# Nanobody variants against a UBX domain-containing protein

The target was a UBX domain-containing protein from Mesangiospermae.

Target sequence: MQKASVLIRFPTGERKERRFNSSTTITSLYDYVDSLDCLKAEKYSLVSNFPRVTYGPEKHSQTLEEAGLHPQASLFIEIEQ

Starting nanobody, numbered sequentially along the chain: QVQLVESGGGLVQAGGSLRLSCGASGTLFRNTDMGWYRQASGKQRELVASISSGGRTYYADSVKGRFTISRDNAKNTVYLQMNSLKPEDTAVYYCKALVFERRGAERYWGQGTQVTVSS

This is the structural model for those sequences.
């Protein structure tokens, strides 16, 4: 029932915002980014700024609510090498 | 590295069913999130269904109630059961593996399998 507005900032400077159920997972954010086909890198991370959090191996199954990304969140894409 | 092989696509009449399979190698499947995407000619790729390593599923609204994603960790395989197919479901279907390693997520794509639904 609860929603989260998630703003994702791409390395190109482009911003995409979408509402998600707070019960969805961090993986769903990656799935969303992957559907946009505007990021060509094979490896990347979703990152928040304050506090700095990288949403990787230990966090990907957390819900947005559990991760504190509710009711609003701003994430960045960092390209990995 | 990770290799994904899709199968099960083909031509089917509207109202029919198909089951897609995606076999994965080169990863610990229990720690890999899997998804099915599709891309119709001239359109943007869209997420159809996904299933986490823990079994949590997601479906696009356009397929809810008609498609079912499942996984068999012992066989390193994910399935998409597609029922009540419509011409609008015609697309190339791609399997994706999302592997979380050290610092990020790495995406692996299969080659795609064509699904064509005739009226």
């Amino acid at each position: 029932m609860q929603k989260a507005s998630v703003l994702i900032r791409f390395p190109t400077g482009e911003r995409k915002e979408r509402r998600f159920n707070s019960s969805t997972t961090i993986t769903s954010l990656y799935d969303y980014v992957d559907s946009l086909d505007c990021l060509k890198a094979e490896k990347y991370s979703l990152v928040s700024n304050f506090p700095r959090v990288t949403y990787g191996p230990e966090k990907h199954s957390q819900t947005l609510e559990e991760a504190g990304l509710h009711p609003q969140a701003s994430l960045f894409i960092e390209i990995e090498q | 590295q990770v290799q994904l092989v899709e199968s099960g696509g083909g031509l089917v009449q509207a109202g029919g069913s198909l089951r897609l399979s995606c076999g994965a190698s080169g990863t610990l499947f229990r720690n890999t999130d899997m998804g099915w995407y599709r891309q119709a000619s001239g359109k943007q790729r869209e997420l159809v269904a996904s299933i986490s390593s823990g079994g949590r599923t997601y479906y696009a609204d356009s397929v809810k109630g008609r498609f079912t994603i499942s996984r068999d960790n012992a066989k390193n395989t994910v399935y998409l059961q597609m029922n009540s197919l419509k011409p609008e479901d015609t697309a190339v279907y791609y399997c994706k593996a999302l592997v979380f390693e050290r610092r990020g997520a790495e995406r692996y794509w299969g080659q795609g399998t064509q699904v064509t639904v005739s009226s």

All structures and binding outcomes described here were predicted computationally, not measured.

## CDR1, CDR2 and the base of CDR3

The variant carrying D33E in CDR1 and S50I in CDR2 was a poorer predicted binder than the starting design, which remained the baseline. Neither nanobody could be placed reliably on the target, so contacts did not explain the difference.

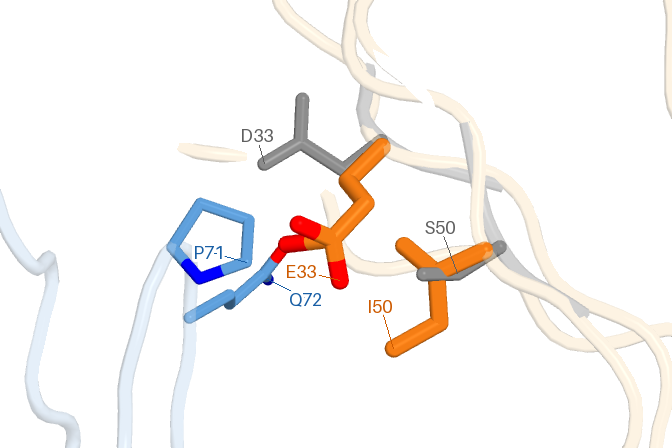
D33E and S50I near target Pro71 and Gln72, with the earlier binder laid onto the new pose (old side chains gray, new ones orange, target residues blue). Only one of the repeated predictions is pictured each time, with dashes for its possible hydrogen bonds; some don't hold up in repeat predictions, and the text doesn't count them.

K96R, at the base of CDR3, gave a far better predicted binder and became the baseline. The nanobody now adopted a defined pose, in which Arg96 formed salt bridges with Asp31 and Asp34 on a target helix. Lysine carries the same charge, so the gain probably came from arginine's longer reach and broad guanidinium group, which can engage neighboring carboxylates together.

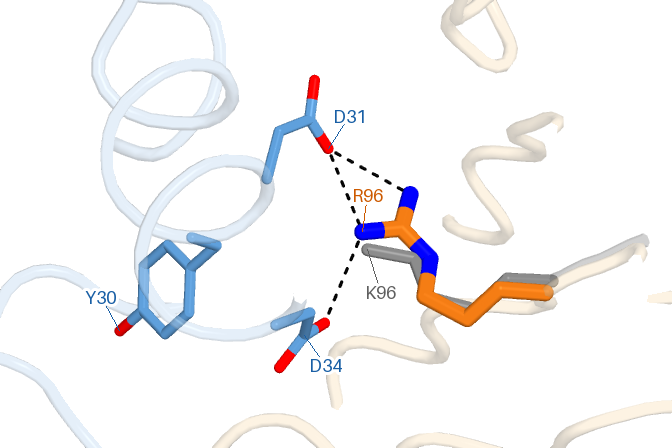
K96R with target Tyr30, Asp31 and Asp34.

## CDR3 along the target strand

With E101T, the nanobody was a comparable predicted binder, and the baseline was kept. Glu101 had formed a salt bridge with target Lys43, whereas Thr101 only grazed target Pro57. A bridge between binder Arg45 and target Asp37 also disappeared, suggesting that neither ion pair contributed much on balance.

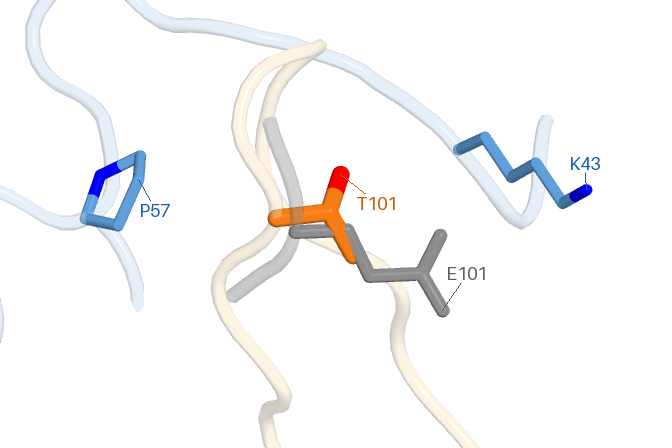
E101T with target Lys43 and Pro57.

Combining A105Y and R107K produced a far poorer predicted binder with no reliable pose. In the baseline, Ala105 lay against target Tyr30 and made a backbone hydrogen bond with target Tyr44. Binder Arg107 formed a salt bridge with target Asp34 and hydrogen bonds to the target backbone at Leu39, Ala41 and Glu42. Tyrosine may have been too bulky, or lysine unable to sustain this network.

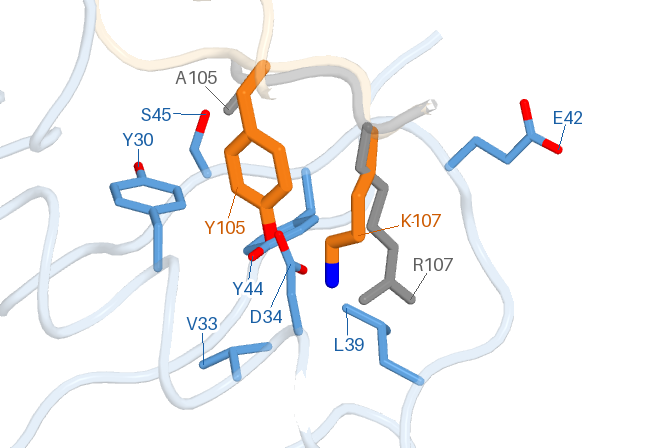
A105Y and R107K laid onto the earlier pose, near target Tyr30, Asp34, Leu39, Glu42 and Tyr44.

A105W with R107Y, at the same positions, was also a far poorer predicted binder and could not be placed with confidence. Tryptophan may have crowded the backbone pairing with target Tyr44, while tyrosine offered no positive charge to target Asp34. The two effects could not be separated.

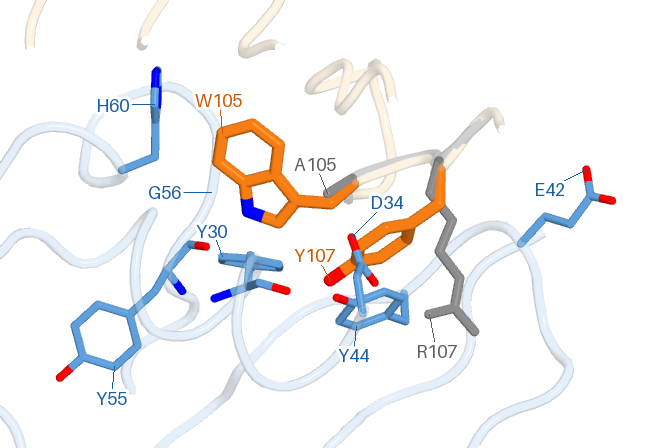
A105W and R107Y laid onto the earlier pose, near target Tyr30, Asp34, Glu42 and Tyr44.

Pairing E101T with G104F yielded a far better predicted binder, and both mutations entered the baseline. Gly104 had only skimmed the surface, but Phe104 rested against target Lys43, Tyr44, Glu78, Ile79 and Glu80. Binder Arg45 and Arg103 gained hydrogen bonds to target Leu36 and Ser45, respectively, and Arg107 gained a salt bridge with target Glu42. Because E101T alone had changed little, the benefit probably came from the new ring spanning two target strands.

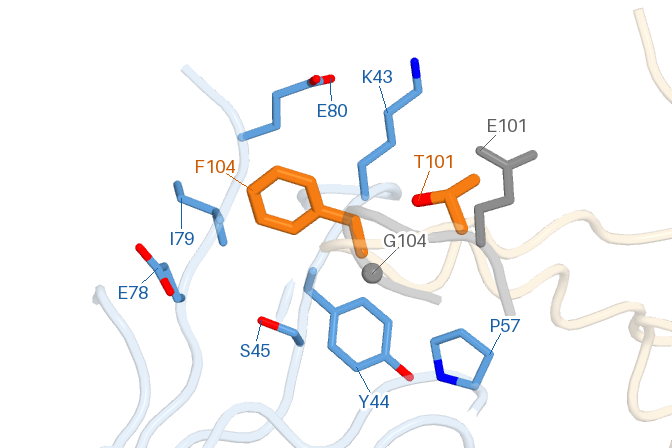
E101T and G104F with target Lys43, Tyr44, Pro57, Glu78, Ile79 and Glu80.

## CDR3 from base to tip

The variant with R96H and T101I was a far poorer predicted binder than this baseline and lacked a dependable pose. Histidine, shorter than arginine and mostly uncharged, was unlikely to preserve the bridges to target Asp31 and Asp34. That seemed the likelier cause, as Thr101 had made little contact, although T101I was not tested alone.

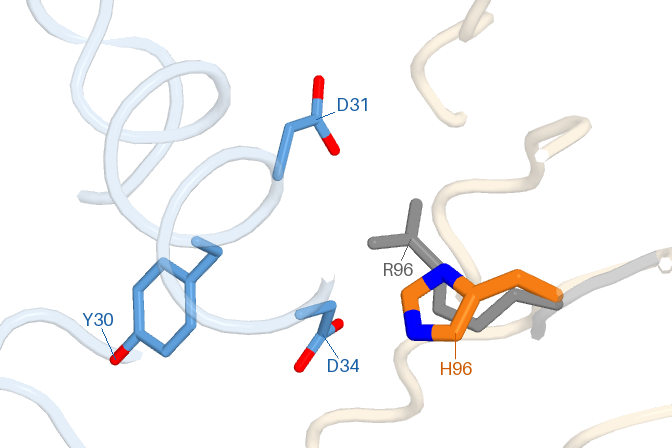
R96H laid onto the earlier pose, near target Tyr30, Asp31 and Asp34.

F100L together with F104L made a poorer predicted binder. Leu100 still met target Pro57 and His60 but no longer reached Tyr30 or Gly56. Leu104 gained target Ser45 while losing Lys43, Glu78 and Ile79. Leucine is hydrophobic too, so the breadth of an aromatic ring appeared to matter at one or both sites.

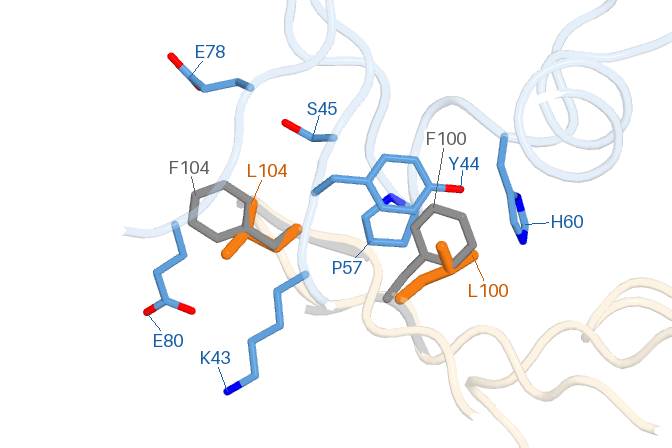
F100L and F104L with target Lys43, Tyr44, Ser45, Pro57, His60 and Glu80.

F104W resulted in a similar predicted binder and was not carried forward. Tryptophan covered the same target residues as phenylalanine, plus Ser45, suggesting that the site accepted a larger ring without rewarding it. Binder Arg107 exchanged its bridge to target Glu42 for contact with Leu39. The double leucine variant had shown the same exchange, which was therefore unlikely to explain its decline.

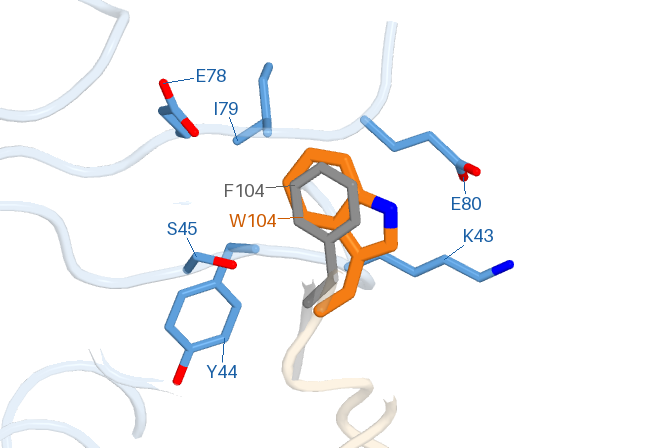
F104W with target Lys43, Tyr44, Ser45, Glu78, Ile79 and Glu80.

The R102F variant was neither a better nor a poorer predicted binder, and the baseline stood. Both side chains merely brushed target Pro57, which may be why so large a chemical change had so little effect.

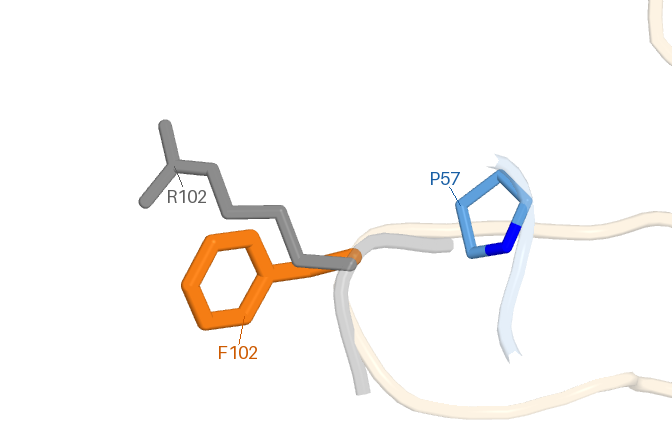
R102F with target Pro57.

Introducing L98N and E106R led to a far poorer predicted binder. Leu98 had sat against target Tyr30, a contact that the polar Asn98 largely gave up. Arg106 stayed against target Lys43 and formed a salt bridge with Glu42, but binder Arg107 lost its own bridge to that residue, and Phe104 slipped from target Glu78 and Ile79. The new ion pair apparently did not offset the lost packing, though either mutation could have been responsible.

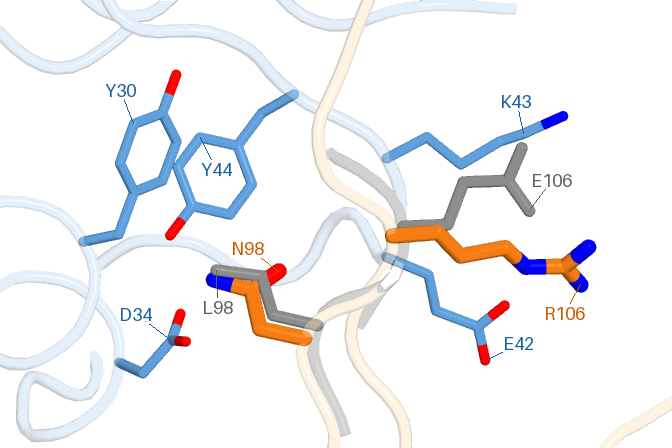
L98N and E106R with target Tyr30, Asp34, Glu42 and Lys43.

## Binder position 107 and the shorter loops

R56N in CDR2, combined with R107H, gave a far poorer predicted binder whose placement was uncertain. Arg56 had hydrogen-bonded to the backbone of target Ser23 and leaned on Thr25, while Arg107 had bridged target Asp34 and Glu42. Both replacements were shorter and largely neutral, and probably could not maintain these contacts.

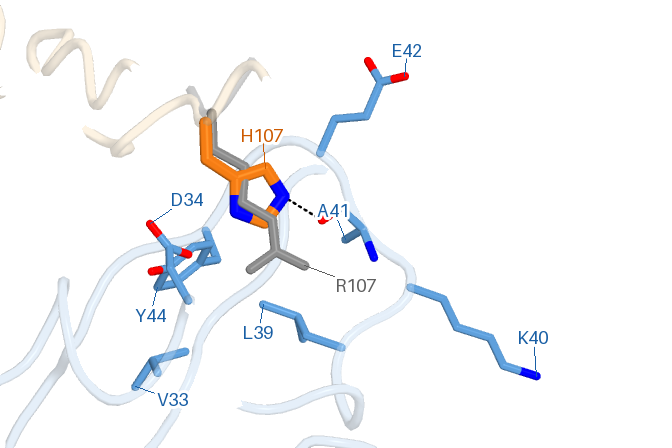
R107H with target Asp34, Leu39, Ala41, Glu42 and Tyr44.

On its own, R107N made the nanobody a far poorer predicted binder, again without a defined pose. This isolated the importance of Arg107. Asparagine can donate hydrogen bonds, but presumably lacked the length and charge to link target Asp34 with the backbone around Leu39. Losing Arg107 may likewise have been enough to account for the earlier lysine, tyrosine and histidine results at this position.

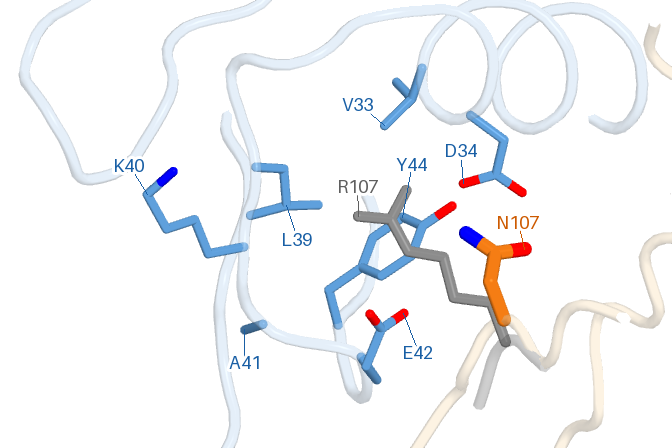
R107N laid onto the earlier pose, near target Asp34, Leu39, Ala41, Glu42 and Tyr44.

The variant with D33N in CDR1 and Y58S in CDR2 was a better predicted binder and became the baseline. Asp33 had hydrogen-bonded to target His60, whereas Asn33 settled against target Thr27. Tyr58 had made only glancing contact with target Arg18, and Ser58 made no persistent contact. Removing a negative charge near an acidic target surface may have helped, but neither mutation was tested alone.

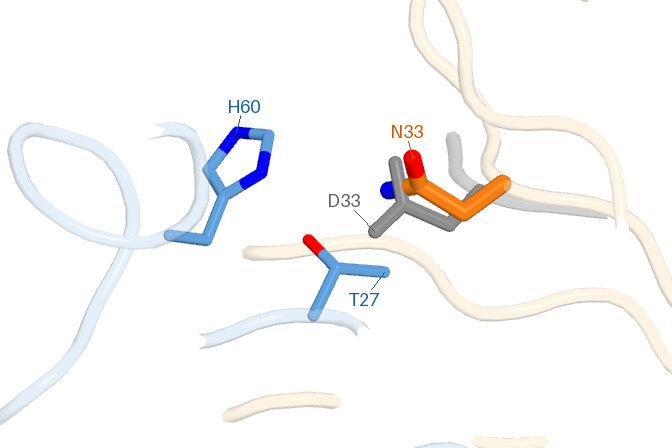
D33N with target Thr27 and His60.

Against this baseline, R103K with R107N was a far poorer predicted binder and had no trustworthy pose. Arg103 had formed a salt bridge with target Glu78 and, through its backbone, a hydrogen bond to target Ser45. Since R107N alone had already been so damaging, the result said little about lysine at 103.

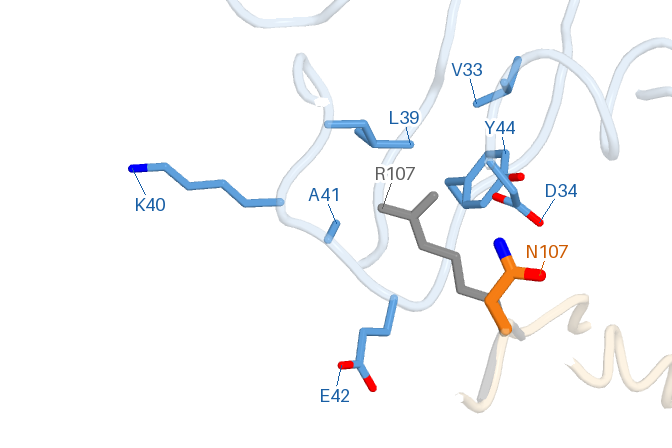
R107N superposed on the earlier pose, beside target Asp34, Leu39, Glu42 and Tyr44.

## Contacts across the target helix and strands

S50T and F104I together produced a far poorer predicted binder. Thr50 still touched target Asp31 but lacked the hydrogen bond that Ser50 had made, and binder Arg56 moved off target Thr25. Ile104 lost target Glu78 and Ile79, as leucine had. This fitted a preference for an aromatic residue at 104, although S50T may have shared responsibility.

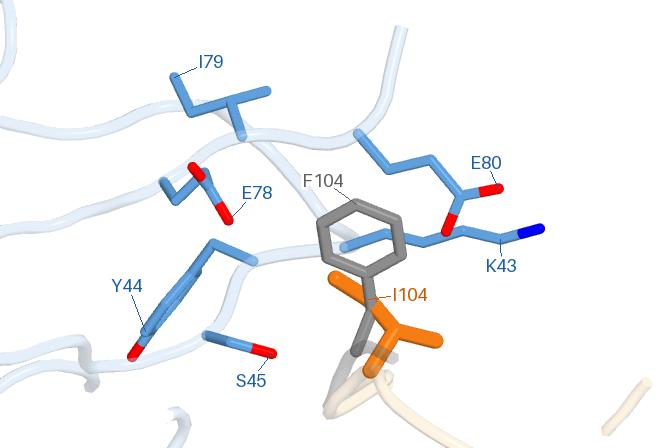
F104I with target Lys43, Tyr44, Glu78, Ile79 and Glu80.

With F100Y and R103H, the nanobody was a poorer predicted binder. Tyr100 kept the contacts with target Tyr30, Pro57 and His60 but lost Gly56. His103 lost both the bridge to target Glu78 and the hydrogen bond to Ser45, and binder Asn33 left target Thr27. The losses at 103 offered a plausible explanation, but an effect of the added hydroxyl at 100 could not be excluded.

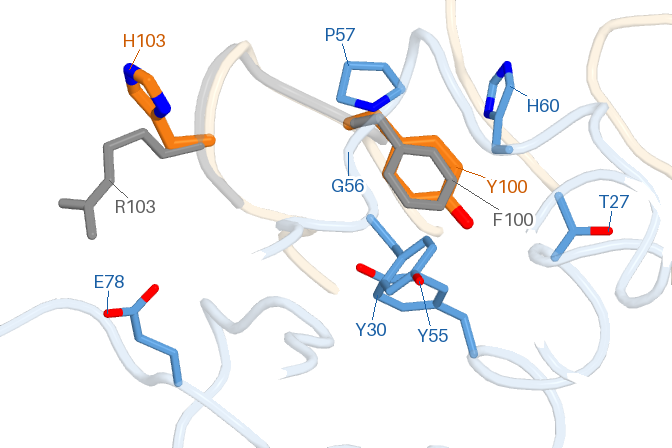
F100Y and R103H with target Thr27, Tyr30, Gly56, Pro57, His60 and Glu78.

N33I combined with R96Y gave a far poorer predicted binder that could not be positioned reliably. Tyrosine could not replace the salt bridges from Arg96 to target Asp31 and Asp34, the likely cause given the results with lysine and histidine there. Whether isoleucine suited the site beside target Thr27 remained unresolved.

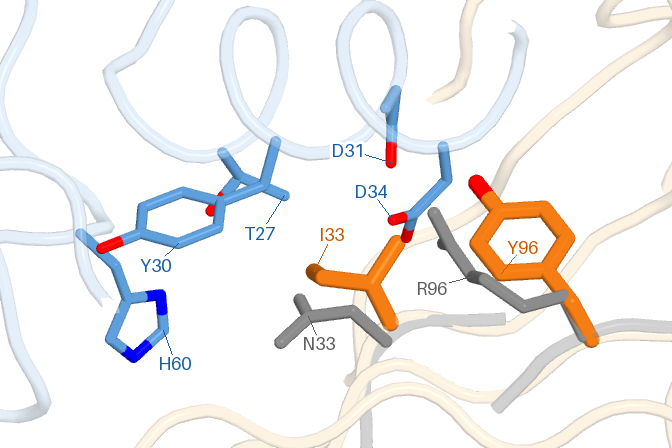
N33I and R96Y laid onto the earlier pose, near target Thr27, Tyr30, Asp31, Asp34 and His60.

## The complete interface

The best design carried D33N, Y58S, K96R, E101T and G104F. It was a far better predicted binder than the starting nanobody and had a confidently modelled interface.

Final sequence: QVQLVESGGGLVQAGGSLRLSCGASGTLFRNTNMGWYRQASGKQRELVASISSGGRTSYADSVKGRFTISRDNAKNTVYLQMNSLKPEDTAVYYCRALVFTRRFAERYWGQGTQVTVSS

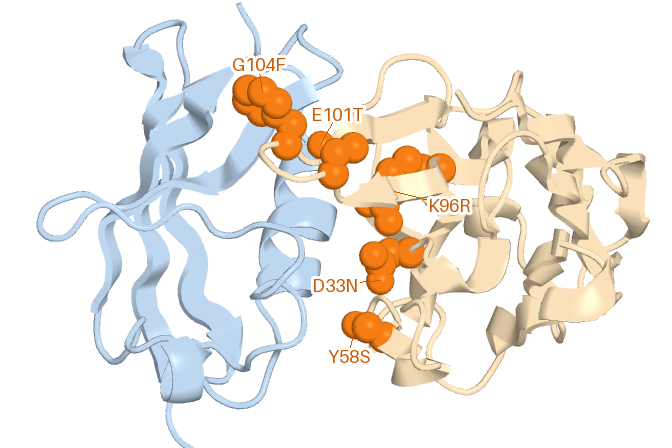
The final complex, with the target in pale blue, the binder in pale orange and side chains that differ from the start as orange spheres.

Above all, the predictions favored arginine at binder positions 96 and 107. Arg96 engaged target Asp31 and Asp34, while Arg107 tied Asp34 to the backbone of the following target loop. Every design missing either arginine lacked a reliable pose.

They also favored an aromatic ring at binder position 104, either phenylalanine or tryptophan, across the target strands bearing Tyr44 and Ile79. Evidence from paired mutations, which was less direct, supported keeping hydrophobic Leu98 and Phe100 and small Ala105 around target Tyr30, Arg103 opposite target Glu78, and Ser50 for its hydrogen bond to target Asp31. Neutral Asn33 was favored in combination with Ser58. Framework residues Tyr37, Arg45 and Trp109 also contacted the target helix but were never varied.

Binder positions 101 and 102 tolerated the single mutations tried. The changes to avoid, according to the predictions, were replacing Arg96 or Arg107 and, less certainly, exchanging the interface rings for aliphatic side chains, making position 98 polar or enlarging position 105.